# Fitting a minibinder to the repressor DhaR

Our target was DhaR, an HTH-type transcriptional repressor from Pseudomonadota, or possibly one domain of it: MLIIWFTLTNQDNRSYYKSVMMPKKQINKENLLAQGVQLLMQQGYHGTGLKEILDAVQIPKGSFYNYFASKESYAAEVIQYYIEPFIIQLDSHLQHPECDGLTALKNYFNELIVELEKANFKGGCLLGNLMGEIGDTSEICQKSLQLAIQRYQGLLAAGLKKAQKEGTIRTDKSADEMADLLVNMWQGALLRMKIEQTAEPLKQCCHDLLDDYFKV

Our starting point was this 69-residue minibinder: MPKISADEANKVVQKALELLAAEKDDEFVEYLQSLTPSQLYFVKEMFKARFGDSDDIEDLLEYIEELMQ

This is the structural model for those sequences.
């Protein structure tokens, strides 16, 4: 366990520390997962070795199996780690009290497009990359990819359901059906973006669905 | 109100985890203090999602919340 002291200032000219204890093994595991996102995005599953992963976080040789049963199990957990900040980002848009559901979804995807432009269209989406590389050759990763997609689709469906209740999108299709279409079309657009090196496939996806097909 | 990407959030959280793993407590605290409220929001939510069952995390989450204000 780690003990962390924090400096608190601006209270009656006082500075003091708080004590925090963090489990070292869990911190090391999370650091391995965070590095896995970078390595798997850059090199793919087959292009990334266990030695590279351990060297990147300065953890001793042979300790990988203290954290993960296999490279497949590691990649499966990296997939869940990867999607988490996208879940957080999407949820924060959907929870905005002054924004209707459709506008929240448009704002979310617009932020993604802006950031992909800033990244010069490199990397794309780790989920899409791994679905293509190992989605039908690794059962463990296949299940993790399914779960990650289901979590993301479920949150999109919640936003679309909210928009249906608000009367801003069509109600003759279920929110789940529309969310499925949005996920599938967005993943396809990300793949097109990588080879075309432009935001146009992403912008077209948002226009065709959020500005057209879904609208009343 | 996030004004950062999920990719930037990952890099910020990765840096925080690196400092914790290296036991660089002073650098970790200084790093958190340098972050914007949007960056701190993601660190808080990621730590909550990944460490939330630990009694030890509650003090850290409270500290991050105080920095956001």
């Amino acid at each position: 366990m780690l003990i962390i002291w924090f400096t608190l200032t601006n209270q009656d000219n006082r500075s003091y520390y708080k004590s925090v204890m963090m489990p070292k093994k869990q911190i090391n595991k999370e650091n391995l997962l965070a590095q896995g996102v970078q390595l798997l995005m850059q090199q793919g599953y087959h292009g990334t070795g266990l030695k590279e992963i351990l060297d990147a976080v300065q953890i001793p040789k042979g300790s990988f199996y203290n954290y993960f049963a296999s490279k497949e199990s590691y990649a499966a957990e990296v997939i869940q780690y990867y999607i988490e900040p996208f879940i957080i980002q999407l949820d924060s848009h959907l929870q905005h009290p002054e924004c209707d559901g459709l506008t929240a979804l448009k704002n979310y995807f617009n932020e993604l497009i802006v950031e992909l432009e800033k990244a010069n269209f490199k990397g794309g989406c780790l989920l899409g990359n791994l679905m293509g590389e190992i989605g039908d050759t690794s059962e463990i990763c296949q299940k993790s990819l399914q779960l990650a997609i289901q979590r993301y689709q479920g949150l999109l469906a919640a936003g679309l359901k909210k928009a249906q209740k608000e009367g801003t999108i069509r109600t003759d299709k279920s929110a789940d059906e529309m969310a499925d279409l949005l996920v599938n079309m967005w993943q396809g657009a990300l793949l097109r973006m990588k080879i075309e090196q432009t935001a146009e496939p992403l912008k077209q996806c948002c226009h065709d669905l959020l500005d057209d097909y879904f609208k009343v | 109100m996030p004004k950062i990407s999920a990719d930037e959030a990952n890099k910020v959280v990765q840096k925080a985890l690196e400092l914790l793993a290296a036991e660089k407590d002073d650098e970790f605290v200084e790093y958190l203090q340098s972050l914007t409220p949007s960056q701190l929001y993601f660190v808080k939510e990621m730590f909550k999602a990944r460490f939330g069952d630990s009694d030890d995390i509650e003090d850290l989450l409270e500290y991050i919340e105080e920095l956001m204000q």

The site on DhaR had a helical part, including residues 24 to 38 and 81 to 93, and a set of strands near the N-terminus. The binder faced it with four helices. Every structure and outcome described here was computed rather than measured.

## 1. P2G, R50H and F51D

We began with P2G, R50H and F51D, and predicted affinity fell. In the starting design, binder Pro2 rested on target Ser92. In helix 3, Arg50 formed a salt bridge with target Glu30, while Phe51 lay against target Met22, Gln26, Ile27 and Glu30. The variant could not be placed reliably. Losing the bridge and putting an acid beside Glu30 may both have hurt, but we could not separate the substitutions.

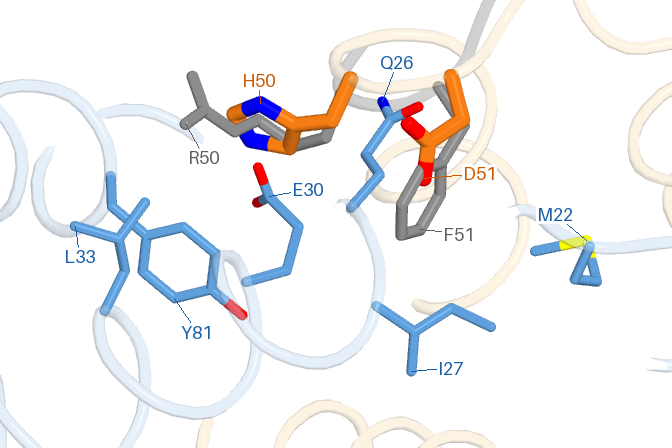
F51D and R50H overlaid on the earlier pose near target Met22, Ile27, Glu30 and Tyr81, with old side chains gray, new ones orange and target residues blue. Only one of the repeated predictions is pictured each time, with dashes for its possible hydrogen bonds; the text goes by what most predictions agree on, which may be fewer bonds.

## 2. L20F, L60A and Y63V

With L20F, L60A and Y63V, predicted affinity dropped below that of the starting design. Binder Leu20, in helix 1, had met target Ile4 and Ile27. In helix 4, Leu60 and Tyr63 had both covered target Phe6. No dependable pose emerged, perhaps because one side chain grew while two shrank away from a hydrophobic surface.

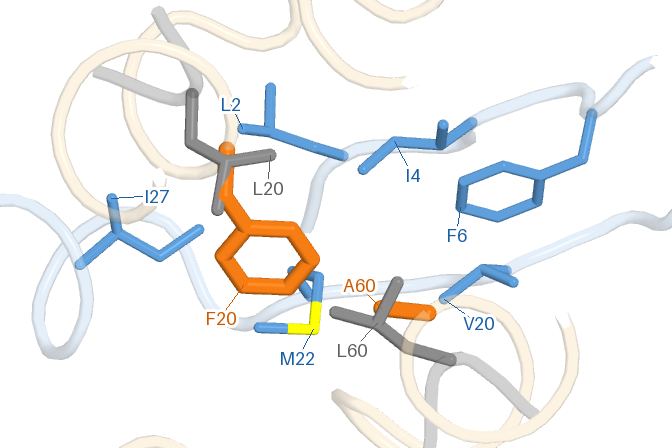
L20F and L60A overlaid on the earlier pose, with target Ile4, Phe6, Val20 and Ile27.

## 3. L17E, E45A and E62D

The combination of L17E, E45A and E62D lowered predicted affinity. Binder Leu17 had leaned on target Glu30 and Asn31, and binder Glu45 on target Ile88, while binder Glu62 only grazed target Lys18. The variant's position was uncertain. Repulsion between the new Glu17 and target Glu30 was one plausible cause.

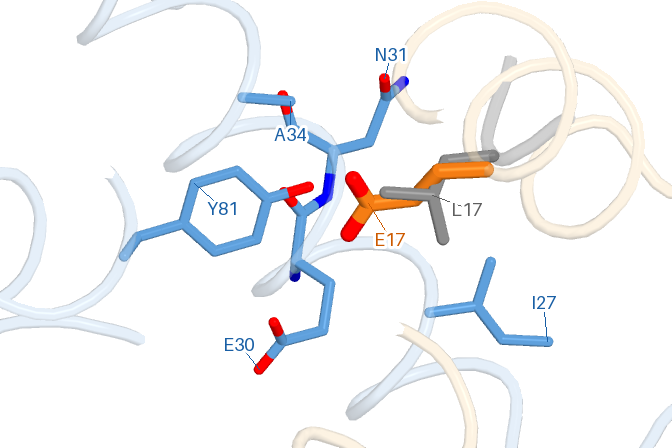
L17E overlaid on the earlier pose beside target Glu30 and Asn31.

## 4. Q14R

Next came Q14R alone, and predicted affinity fell. Binder Gln14, in helix 1, had sat against target Ala34 and hydrogen-bonded to target Gln35. Arginine gave no trustworthy pose, suggesting that a compact neutral amide suited this spot better than a long, charged side chain.

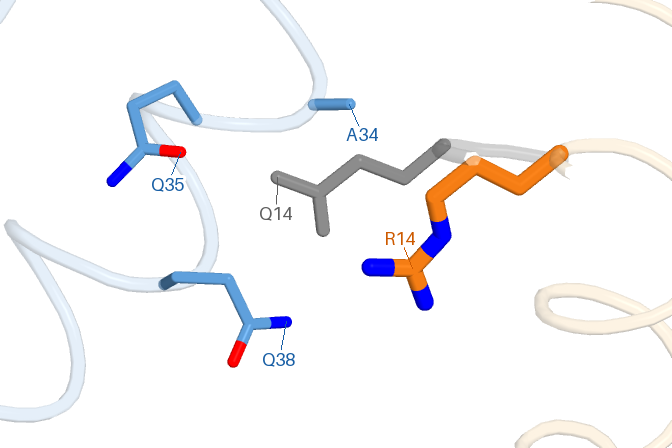
Q14R with target Ala34, Gln35 and Gln38.

## 5. D7E, L17M and F28H

After D7E, L17M and F28H, predicted affinity went down. Binder Asp7 had hardly reached target Phe86, but Leu17 had contacted target Glu30 and Asn31, and Phe28, in helix 2, had covered target Ile4 and Phe6. The new complex was unresolved. Histidine's polar ring may have been a poor partner for that nonpolar pair, though its effect was not isolated.

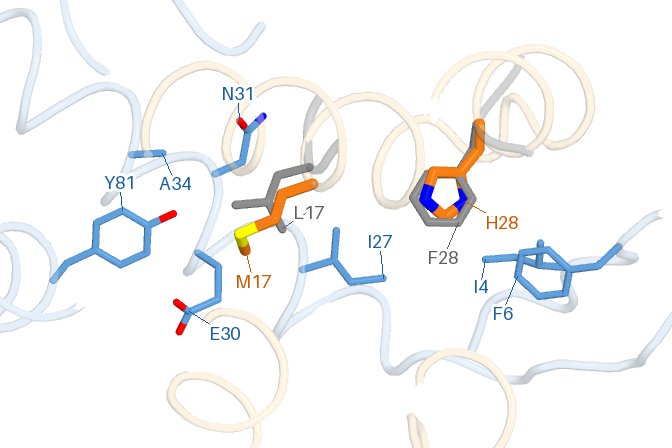
L17M and F28H overlaid on the earlier pose, with target Ile4, Phe6, Glu30 and Asn31.

## 6. L20F

This round tested L20F by itself, and predicted affinity declined. Binder Leu20 had fitted against target Ile4 and Ile27, and phenylalanine left the pose in doubt. Since both side chains are hydrophobic, size or shape was the likely problem. This substitution could have been enough to explain round 2.

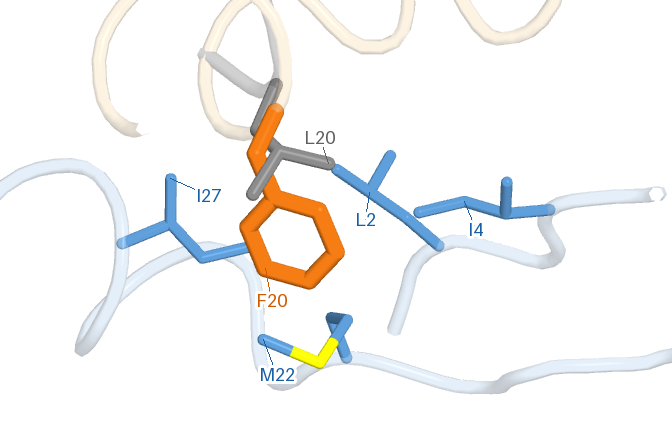
L20F overlaid on the earlier pose near target Leu2, Ile4, Met22 and Ile27.

## 7. L20E, E23K and D59S

Together, L20E, E23K and D59S brought a fall in predicted affinity. They put a charge at binder position 20, which had faced two target isoleucines, and reversed binder Glu23, the salt-bridge partner of target Lys24. Binder Asp59 had only brushed target Ser19 and Val20. Either of the first two substitutions could have been costly, but without a reliable pose that remained an inference.

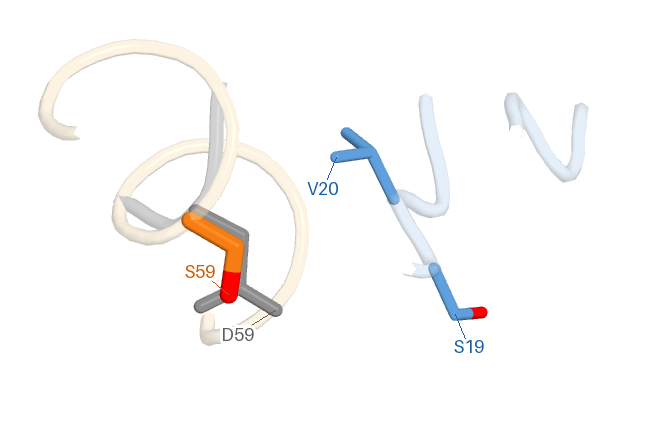
D59S overlaid on the earlier pose beside target Ser19 and Val20.

## 8. D25N

We tried D25N, and predicted affinity rose sharply. Binder Asp25, in helix 2, had rested on target Ile4, whereas asparagine hydrogen-bonded to the backbone of target Ile3. An amide can donate a hydrogen bond, which a carboxylate cannot, and that probably suited the target's strand.

Contacts shifted elsewhere too. Binder Asp59 gained a salt bridge to target Lys18, and binder Glu66 reached target Leu8 and the Thr9 backbone. Binder Ala21, Asp56 and Leu60 lost their links to target Lys24, Met21 and Phe6, respectively. This design became the running best.

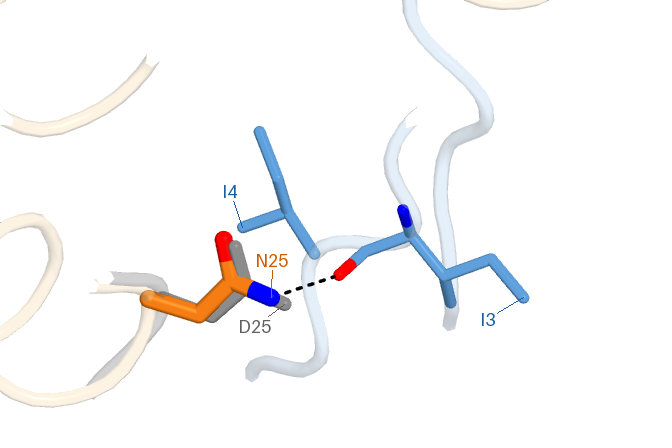
D25N with target Ile3 and Ile4.

## 9. F42K

F42K, made on the new running best, sent predicted affinity steeply down. Binder Phe42, in helix 3, had lain across target Pro85, Ile88 and Gln89. With lysine, no convincing placement was found. A flexible, charged chain presumably could not replace a broad ring on this largely nonpolar patch.

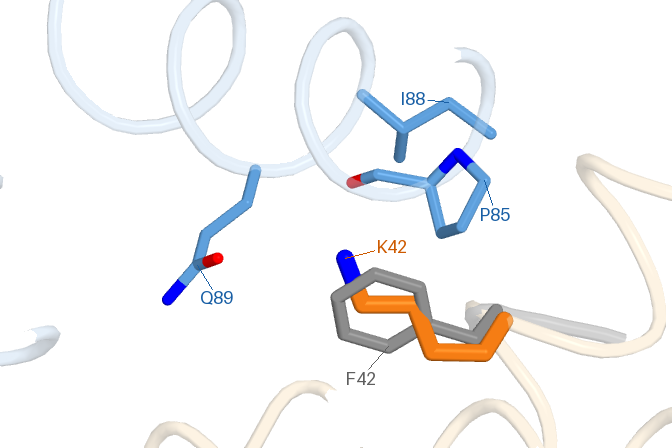
F42K overlaid on the earlier pose, with target Pro85, Ile88 and Gln89.

## 10. N10H

With N10H, predicted affinity climbed substantially. Binder Asn10, in helix 1, had only skimmed target Val37, Tyr81, Tyr82 and Pro85. Histidine settled against these residues and hydrogen-bonded to the Tyr82 backbone, so its ring seemed to fill the space while satisfying a polar group. Binder Leu20 also gained contact with target Leu2, and binder Glu23 with target Lys24. We carried His10 forward alongside Asn25.

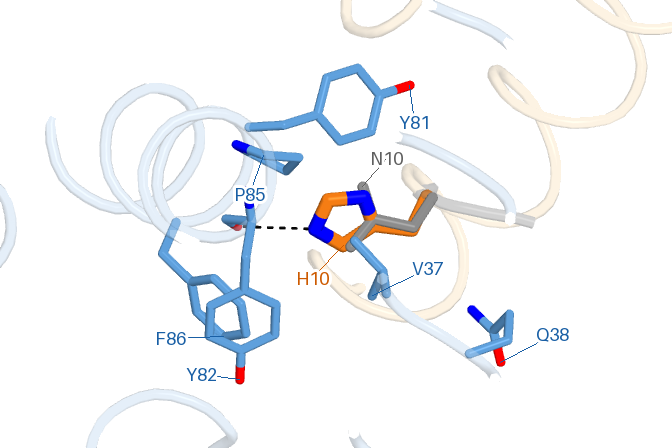
N10H among target Val37, Tyr81, Tyr82 and Pro85.

## 11. M1S, A6P and D59E

Adding M1S, A6P and D59E raised predicted affinity. Binder position 1 made no lasting contact before or after. In helix 1, Ala6 had touched target Pro85 and Phe86, with a backbone hydrogen bond to target Gln89. Proline gave up that bond but nestled against all of them and target Leu112.

Binder Glu59 kept the salt bridge to target Lys18 and also reached target Val20, while binder Leu60 picked up target Met22. Broader packing may have explained the gain, though no single substitution could be credited. All three joined the running best.

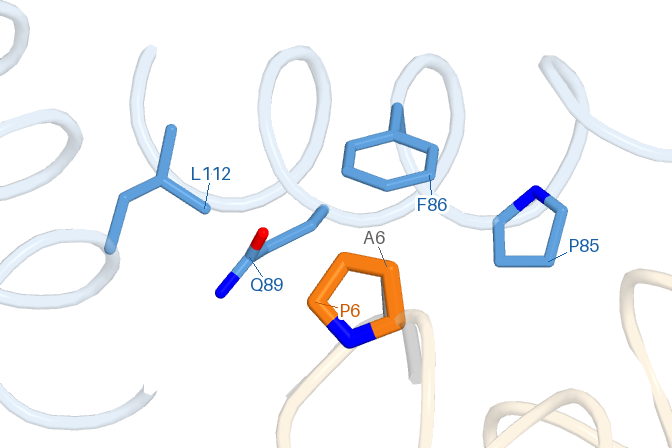
A6P with target Pro85, Phe86, Gln89 and Leu112.

## 12. K11R, L17Q and D56Q

Under K11R, L17Q and D56Q, predicted affinity fell a long way. Binder Lys11 had scarcely met target Gln38, and binder Leu17 had still lain on target Glu30 and Asn31. The binder's loop residue Asp56 had by now come to contact target Val20 and Met21, hydrogen-bonding to the Met21 backbone. The variant had no clear pose. A more polar residue at 17 or a longer one at 56 might have upset these contacts.

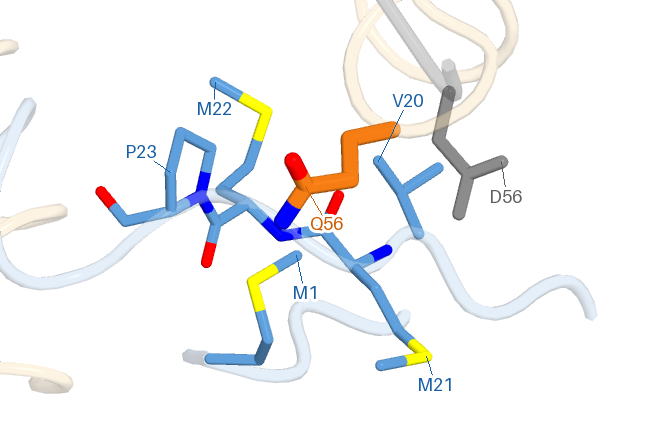
D56Q overlaid on the earlier pose near target Val20, Met21 and Met22.

## 13. P6Y, Y41H and E66S

P6Y, Y41H and E66S produced a large drop in predicted affinity. Binder Tyr6 kept target Pro85 and Phe86 and added Tyr82, but lost Gln89 and Leu112. Binder Tyr41 had covered target Ile88 and Ser92, whereas histidine merely brushed Ile88. Binder position 66 was marginal either way.

Binder Ser5 gained a hydrogen bond to target Glu115, but binder His10 lost target Tyr81. Poorer packing along this target helix probably outweighed the new contacts, although the blame could not be divided.

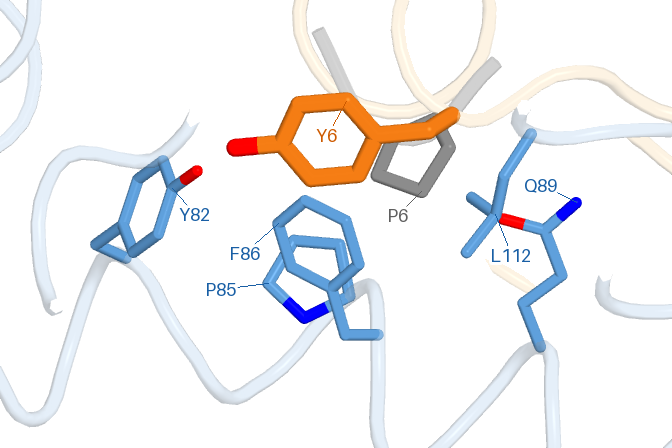
P6Y with target Tyr82, Pro85, Phe86, Gln89 and Leu112.

## 14. R50E, E59R and Y63N

When we made R50E, E59R and Y63N, predicted affinity plunged. Binder Arg50 had paired with target Glu30, and binder Glu59 with target Lys18, so both reversals would bring like charges together. Binder Tyr63 had supplied a ring against target Phe6 and Leu8. The variant could not be positioned with confidence, and any of these changes may have contributed.

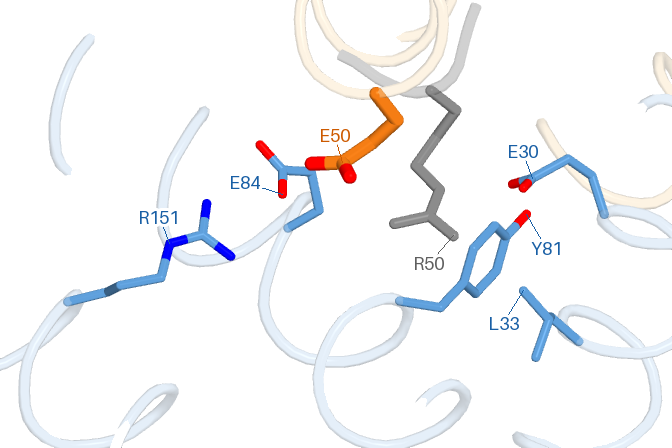
R50E overlaid on the earlier pose near target Glu30, Tyr81 and Glu84.

## 15. F28I

The single substitution F28I reduced predicted affinity. Binder Phe28 had been resting on target Ile4, but isoleucine made no persistent contact, and binder Leu20 lost target Leu2. The shorter, branched side chain apparently lacked the reach of the phenyl ring.

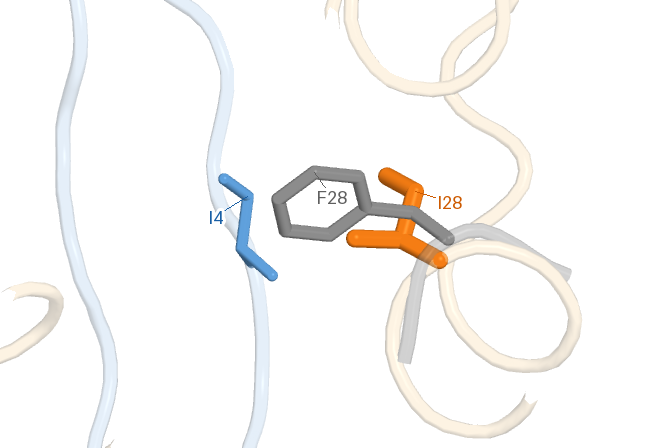
F28I beside target Ile4.

## 16. K11R

On its own, K11R left predicted affinity about level, and the running best stood. Lysine and arginine at binder position 11 both only grazed target Gln38. This suggested that the loss in round 12 came from L17Q, D56Q or their combination.

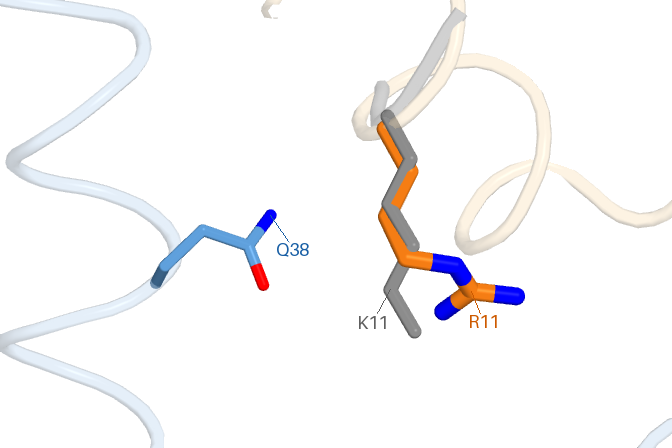
K11R beside target Gln38.

## What DhaR asked of a binder

The best design overall came from round 11 and carried M1S, A6P, N10H, D25N and D59E: SPKISPDEAHKVVQKALELLAAEKNDEFVEYLQSLTPSQLYFVKEMFKARFGDSDDIEELLEYIEELMQ

Its modelled interface was confident, and its predicted affinity was far above that of the start.

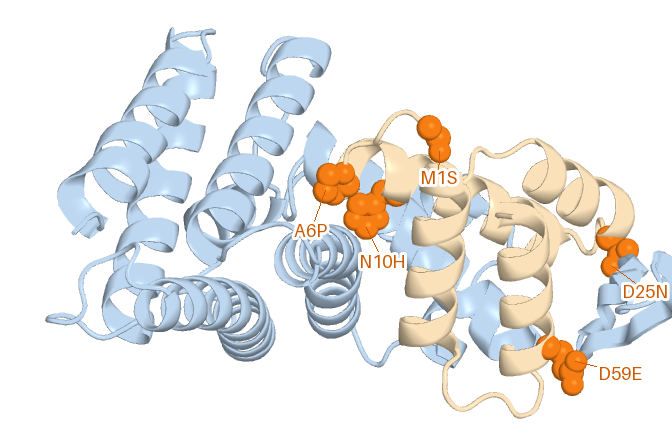
The whole final complex, with the target pale blue, the binder pale orange and side chains that differ from the start as orange spheres.

The predictions favored two binder residues that hydrogen-bonded to the target's backbone. One was His10, whose ring also fitted beside target Tyr81 and Tyr82. The other was the neutral amide of Asn25, which in the final model bonded to target Trp5 rather than Ile3.

They also favored well-fitted side chains around these anchors: binder Phe42 over target Pro85 and Ile88, Leu20 and Phe28 against target Ile4, and Gln14 beside target Gln35. The substitutions to avoid were lysine at 42, phenylalanine at 20, isoleucine at 28 and arginine at 14.

With less certainty, because they were changed only in groups, the predictions favored keeping binder Pro6, Leu17, Tyr41, Phe51, Asp56, Leu60 and Tyr63 for packing. The same caution applied to the charge pairs, where the models favored binder Arg50 opposite target Glu30 and binder acids at 23 and 59 opposite target Lys24 and Lys18, with none of those charges reversed.